User: How can a small binder grip a sheet of aromatic and polar side chains bordered by acidic residues? My target is an Imm10 family immunity protein from Rhodobacterales.

Target: MHPKKFKHASASKEADYEMVAFGEASDGSTDYLLLQLAYEFDDQDRVAGMDGIYLEINDQAHGAYKVVHRIDVFLNAVIVHFSPHQLELTDDLNPFGISFENVDCLSSDVCEMLAGMARRAGIDFENKPTEY

Starting 64-residue minibinder: MSEMFRGAAENSEAGQRSKFKKLVKEIKESGLTKEEKIARINELRKEYQDNHYQIELDQFEAEL

The predicted pose of the binder on its target:
């Protein structure tokens, strides 16, 4: 797997959900990866399978809930392990690797939110003190 | 919301789910009449056409 070089990372708390996003451009106009996790789930979320992390890659058509299995964070990279079929993507895109020339993009806020999302969703998470 | 990725987030399936829940809550908490609430539900049916949304709106309407 060859990580894609992205220039932007964002962690934000919205009214109803947390979001971590990575992209080539800061506005999502090019390649991006988006993770969203609601603070709370109702019964309809559970029935519809929306009671977990939402992953979207590059296009609204390529998004799904509860498909992320593991997130690995390195000093200069994030590796997202997921089930690509539900996003209508091919197996060769899994895992999705993101690298940063500027390691400051992976701020403590971004890393902490990824860890918190993984913990709340019950998925594997590792923060490795090394470069990828 | 950060200005970064705002469009993608708002247009995402998860962003739309969050918006739907907010709109339903606003109808439930409104002082609208039953008929006015039904009209608002029908506007949502046009916008949120996935089957799970229609089921959720049917349940909401039945509770009025």
């Amino acid at each position: 797997m060859h990580p894609k070089k992205f220039k932007h990372a964002s962690a934000s708390k919205e009214a109803d959900y947390e979001m971590v996003a990575f992209g080539e451009a800061s506005d999502g106009s090019t390649d991006y990866l988006l993770l969203q996790l609601a603070y709370e789930f109702d019964d309809q979320d559970r029935v519809a399978g929306m009671d977990g992390i939402y992953l979207e890659i590059n296009d609204q058509a390529h998004g799904a809930y509860k498909v992320v299995h593991r997130i690995d964070v390195f000093l200069n990279a994030v590796i997202v392990h997921f089930s690509p079929h539900q996003l209508e993507l091919t197996d060769d895109l899994n895992p999705f690797g993101i690298s940063f020339e500027n390691v400051d993009c992976l701020s403590s806020d971004v890393c902490e939110m990824l860890a918190g999302m993984a913990r709340r969703a019950g998925i594997d998470f590792e923060n490795k003190p090394t470069e990828y | 919301m950060s200005e970064m990725f705002r469009g993608a987030a708002e247009n995402s399936e998860a962003g739309q789910r969050s918006k739907f829940k907010k709109l339903v809550k606003e109808i439930k908490e409104s002082g609208l009449t039953k008929e006015e609430k039904i009209a608002r539900i029908n506007e949502l049916r046009k916008e949120y056409q996935d089957n799970h949304y229609q089921i959720e709106l049917d349940q909401f309407e039945a509770e009025l």

Advisor: It must cover nonpolar surface while giving polar and charged groups suitable partners. Every structure and binding effect discussed here is computed, not measured.

User: Binder Phe5 lies against target His8, Ala21 and Phe22, Glu13 against target Tyr54 and Tyr65, and His52 against target Ala48 and Met50. Does F5T/E13V/H52W gain or lose affinity?

Advisor: It is predicted to lose a great deal, and no reliable binding arrangement emerges. Losing the phenyl ring may matter, but the swaps cannot be separated.

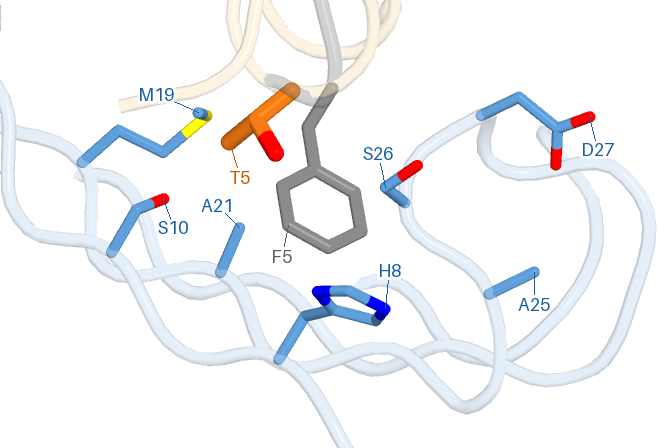
F5T near target His8, Ala21 and Ser26, with the old side chain gray, the new orange and target residues blue. In every panel, a dashed line is a polar contact in that particular model; the text goes by what most predictions agree on, which may be fewer bonds.

User: Binder Asn11 touches target Gln60, while Ser12 hydrogen-bonds to target Gln36. What does N11Y/S12R do to engagement?

Advisor: Much weaker engagement is expected, with the binder's placement uncertain. Both side chains grow, so crowding is possible.

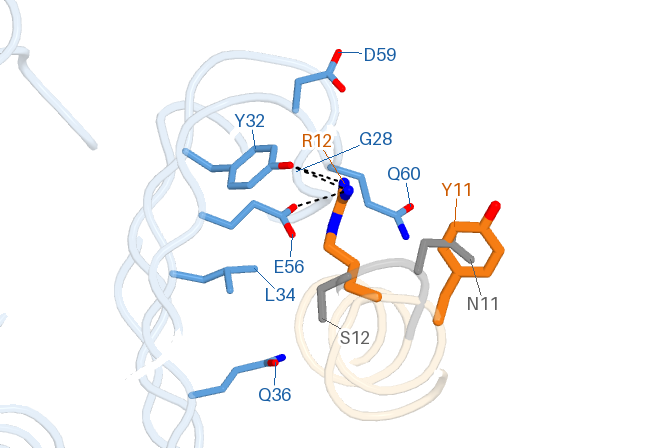
N11Y/S12R near target Tyr32, Gln36 and Gln60.

User: Binder Met1 has no steady partner, unlike Asn11 and Glu13. Does M1K/N11W/E13M bind less or more avidly?

Advisor: Less avidly, by prediction. Trp11 only grazes target Gln60, and Met13 keeps target Tyr54 but trades Tyr65 for Gly63. The added hydrophobic surface seems to find little to cover.

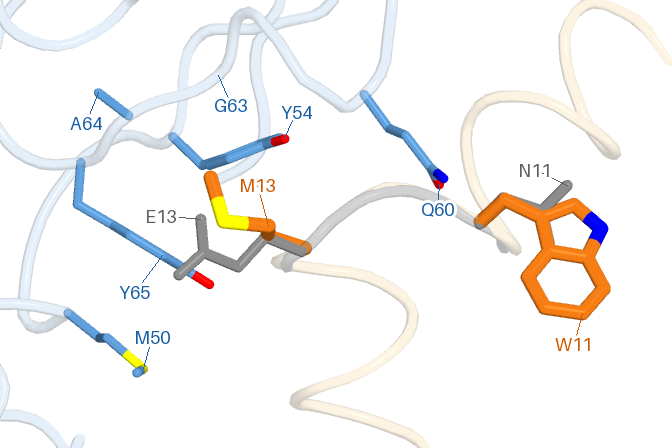
N11W/E13M near target Tyr54, Gln60, Gly63 and Tyr65.

User: Binder Met4 rests on target Ser10 and Ser26, and Ser12 meets target Gln36 and Tyr54. Is M4V/S12V an improvement?

Advisor: It appears not; predicted binding worsens sharply. The binder shifts, Val4 has no stable contact, and Val12 meets target Tyr17 instead. Losing methionine's reach and serine's hydroxyl may both contribute.

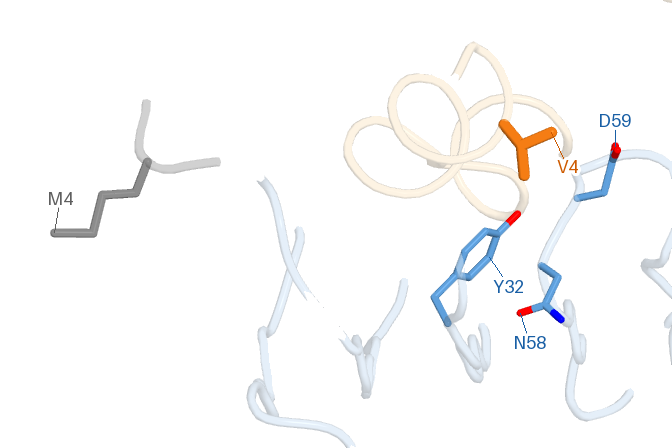
M4V, with the old binder laid onto the new pose, near target Tyr32, Asn58 and Asp59.

User: Binder Ala9 touches target Met19, and Glu56 touches target Gln44. How would you characterise A9S/E56F?

Advisor: Neutral: modelled binding is about the same. In a shifted pose, Phe56 covers target Gln44, Asp45, Ala48 and Met50, while Ser9 loses its footing. Gains may offset losses, and the start remains the current lead.

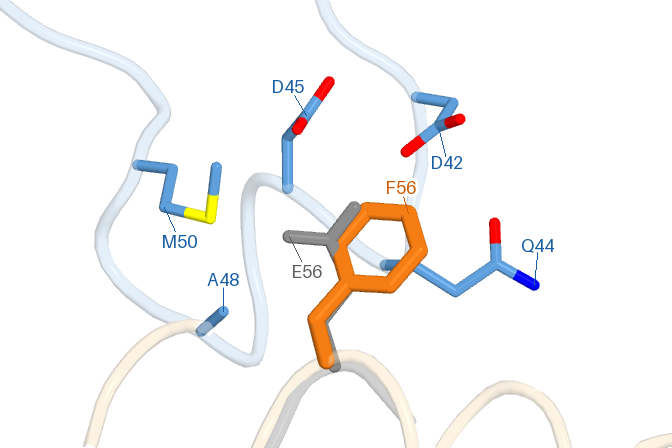
E56F, with the old binder laid onto the new pose, near target Gln44, Ala48 and Met50.

User: Binder Arg17 forms salt bridges with target Asp42 and Asp45; Asn11 and Glu56 touch target glutamines. Summarise the consequence of N11Q/R17F/E56Y.

Advisor: Greatly reduced binding is predicted, with no dependable pose. Phenylalanine cannot pair with carboxylates, a plausible cause that this step does not isolate.

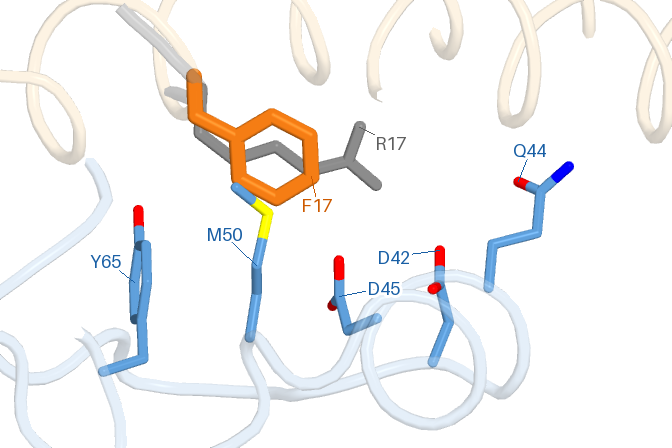
R17F near target Asp42, Asp45 and Met50.

User: Binder Ala14 nestles against target Gln36, Tyr54 and Tyr65, while Met1 is free. Does M1A/A14I gain or lose affinity?

Advisor: Computed affinity falls steeply. Ala1 brushes target Ser10 and Ile14 reaches target Tyr17, Leu37 and Ala38, but binder Glu13 loses its backbone hydrogen bond to target Tyr54, and binder Gln59 its bond to target Gln44. The added bulk may disturb the helix's seating.

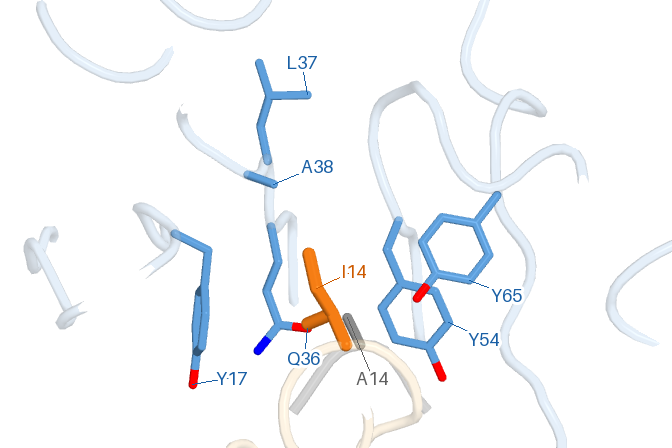
A14I near target Tyr17, Gln36, Tyr54 and Tyr65.

User: Binder Ala9, Asn11 and Ala14 touch target Met19, Gln60 and Tyr54, respectively. Predict engagement for A9S/N11G/A14S.

Advisor: Far weaker engagement is expected. The pose moves, Ser9 disengages and Gly11 hardly reaches target Gln60. Ser14 hydrogen-bonds to target Gln36 but leaves Tyr54 and Tyr65. Position 14 may need to be both small and nonpolar.

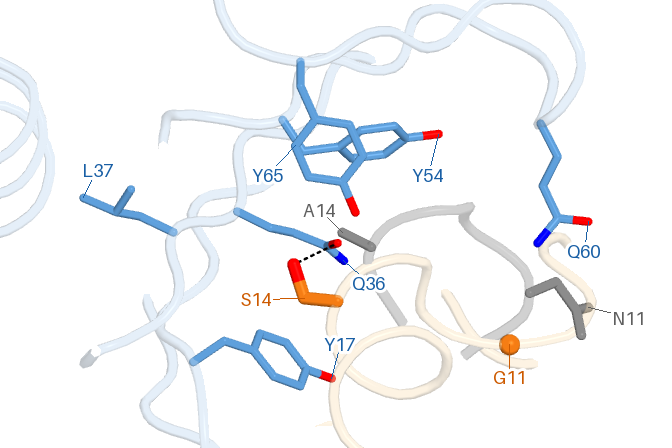
N11G/A14S near target Tyr17, Gln36 and Gln60.

User: Does M1K/S12T, changing the unengaged Met1 and the serine bonded to target Gln36, bind less or more avidly?

Advisor: Much less avidly in the prediction, and without a trustworthy placement. The earlier variant containing M1K stays docked, so suspicion falls on threonine, whose extra methyl may not fit.

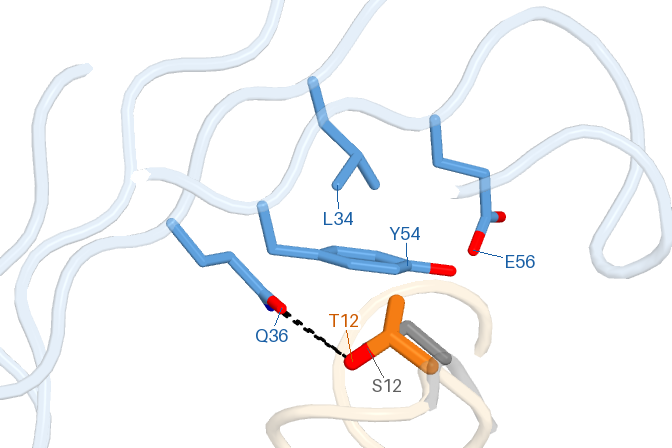
S12T near target Leu34, Gln36 and Tyr54.

User: Binder Ala8 touches target Tyr32, Ser18 hydrogen-bonds to target Asp16, and Leu23 has no steady target contact. Does A8V/S18E/L23K improve the binder?

Advisor: It appears so; predicted binding improves, making this the current lead. Val8 keeps target Tyr32, Lys23 stays unengaged, and Glu18 lies along target Asp16, Tyr17 and Ala38, despite the like charge of Asp45 nearby. Binder Arg6 gains a salt bridge to target Glu14, and binder Ala9 a backbone hydrogen bond to target Gln36. These may outweigh losses such as binder Lys21's bridge to target Asp42, though no single swap earns the credit.

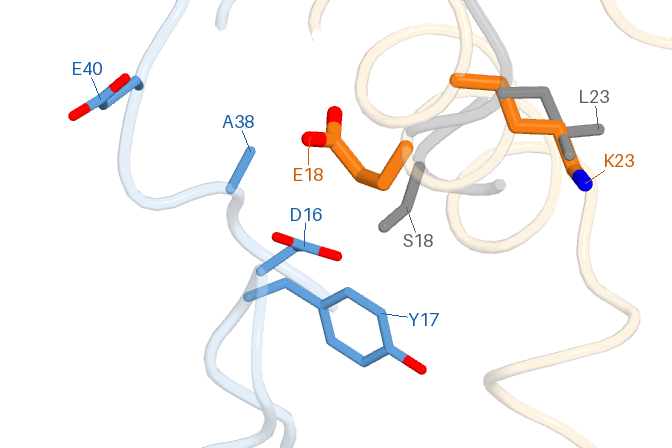
S18E/L23K with target Asp16, Tyr17, Ala38 and Glu40.

User: Binder Arg6 now pairs with target Glu14, and Glu13 rests on target Tyr54 and Tyr65. Characterise R6H/E13V.

Advisor: Unfavourable: modelled binding suffers. His6 offers target Glu14 a hydrogen bond in place of the salt bridge, and Val13 retains only target Tyr54. Less charge and shorter reach could both be responsible.

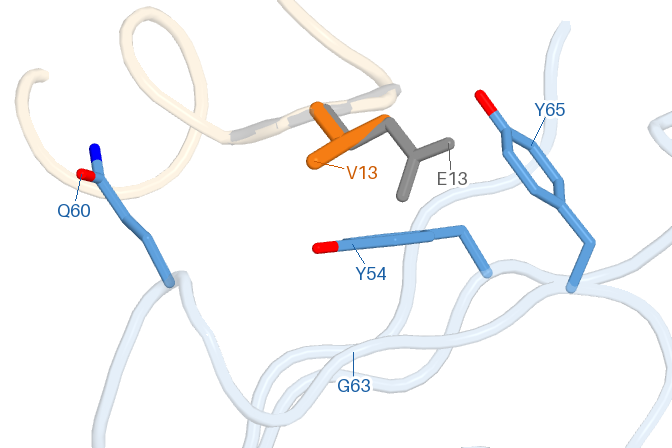
E13V near target Tyr54 and Tyr65.

User: Binder Met1 skims target Ser10, and Gln49 has no stable target partner. What is the consequence of M1S/Q49P?

Advisor: Enhanced binding is predicted, and both swaps join the current lead. Ser1 still skims target Ser10 and Pro49 remains unengaged, so the contacts do not explain the gain. Proline might stiffen its loop.

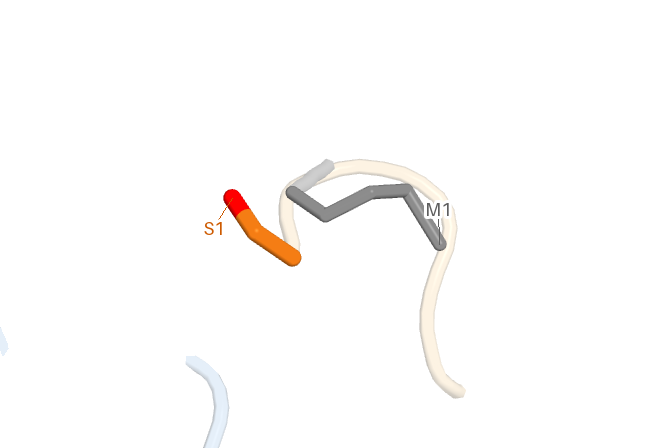
M1S, with no target residue close enough to draw.

User: Binder Phe5 covers the patch around target Ala21, while Lys21 and Lys22 pair with target Asp45 and Asp16. Does F5T/K21R/K22H gain or lose affinity?

Advisor: It loses heavily by computation, leaving no credible pose. F5T again accompanies a collapse, although disturbed salt bridges could also contribute.

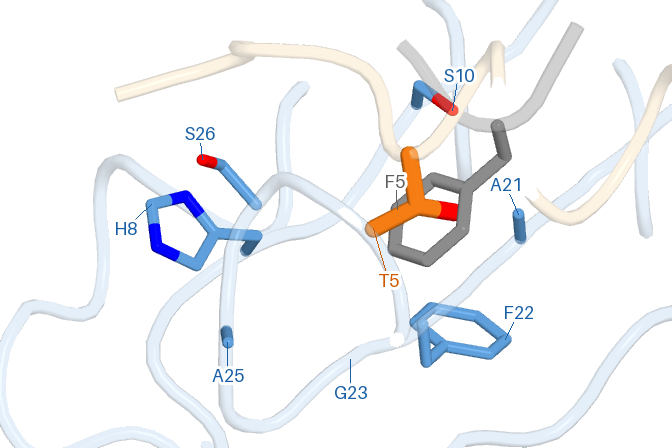
F5T near target His8, Ala21, Phe22 and Ser26.

User: Binder Ser12 bonds to target Gln36, Gly15 grazes target Tyr17 and Gln36, and Lys21 holds target Asp45 and the Glu40 backbone. What engagement follows S12A/G15S/K21Q?

Advisor: Much weaker engagement is predicted, with the docking unresolved. A hydroxyl and a positive charge disappear while position 15 gains bulk, and any of these could hurt.

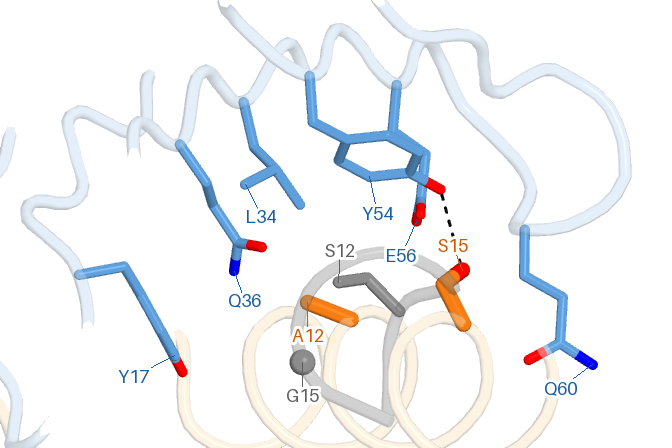
S12A/G15S near target Tyr17, Gln36 and Tyr54.

User: Binder Ser12 and Glu13 both touch target Tyr54, and Lys21 pairs with target Asp45. Does S12Y/E13S/K21Y bind less or more avidly?

Advisor: Far less avidly, as modelled, and no placement is convincing. Every Ser12 replacement accompanies a large loss, suggesting a need for a compact hydroxyl, though none is tested alone.

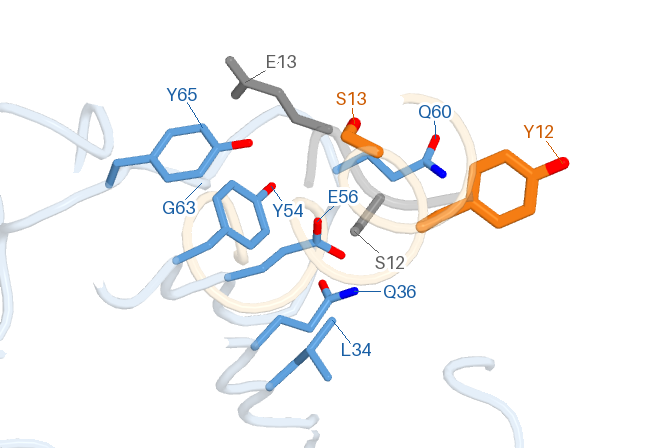
S12Y/E13S laid onto the earlier design's pose, near target Gln36, Tyr54 and Tyr65.

User: Binder Phe5 spans target His8, Phe22 and Ser26, Asn11's backbone bonds to target Gln60, and Gln59 bonds to target Gln44. Is F5I/N11R/Q59Y an improvement?

Advisor: It appears not; predicted binding worsens. Ile5 touches only target Met19 and Ala21, Arg11 preserves the backbone bond, and Tyr59 scarcely meets target Gln44. Isoleucine, like threonine, probably cannot replace a broad ring.

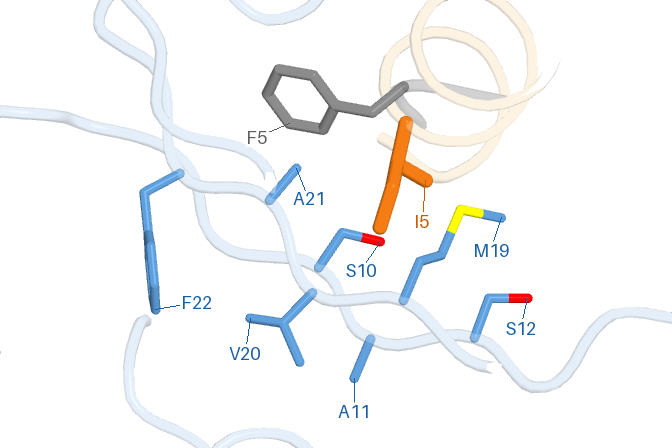
F5I near target Ser10, Met19 and Ala21.

User: Which design is best overall?

Advisor: The one carrying M1S/A8V/S18E/L23K/Q49P, predicted to bind far better than the start, with a confidently modelled interface.

Its sequence: SSEMFRGVAENSEAGQREKFKKKVKEIKESGLTKEEKIARINELRKEYPDNHYQIELDQFEAEL

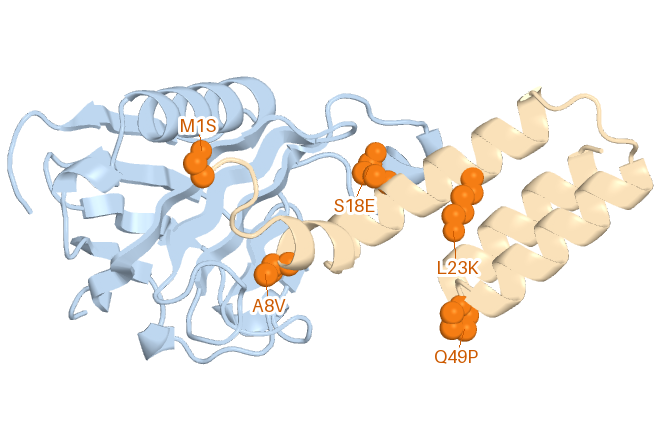
The final complex, with the target pale blue, the binder pale orange and side chains that differ from the start as orange spheres.

User: What does this target want from a binder?

Advisor: The predictions favor an aromatic ring at binder position 5, against target His8, Ala21 and Phe22. Around target Gln36 and Tyr54 they favor small binder residues, namely Ala9, Ser12 and Ala14, with Glu13 reaching across the target's tyrosines. At the acidic rim they favor positive charges: binder Arg6 for target Glu14, Arg17 for target Asp42 and Asp45, Lys21 for target Asp45, and Lys22 for target Asp16.

Binder Val8, Glu18 and Lys23 are favored as a group, as are Ser1 and Pro49. Because swaps always come together, each positional preference is an inference. On that basis, avoid removing the ring at 5, replacing the serine at 12, adding bulk or polarity at 14, or stripping the positive charges that face the acidic rim.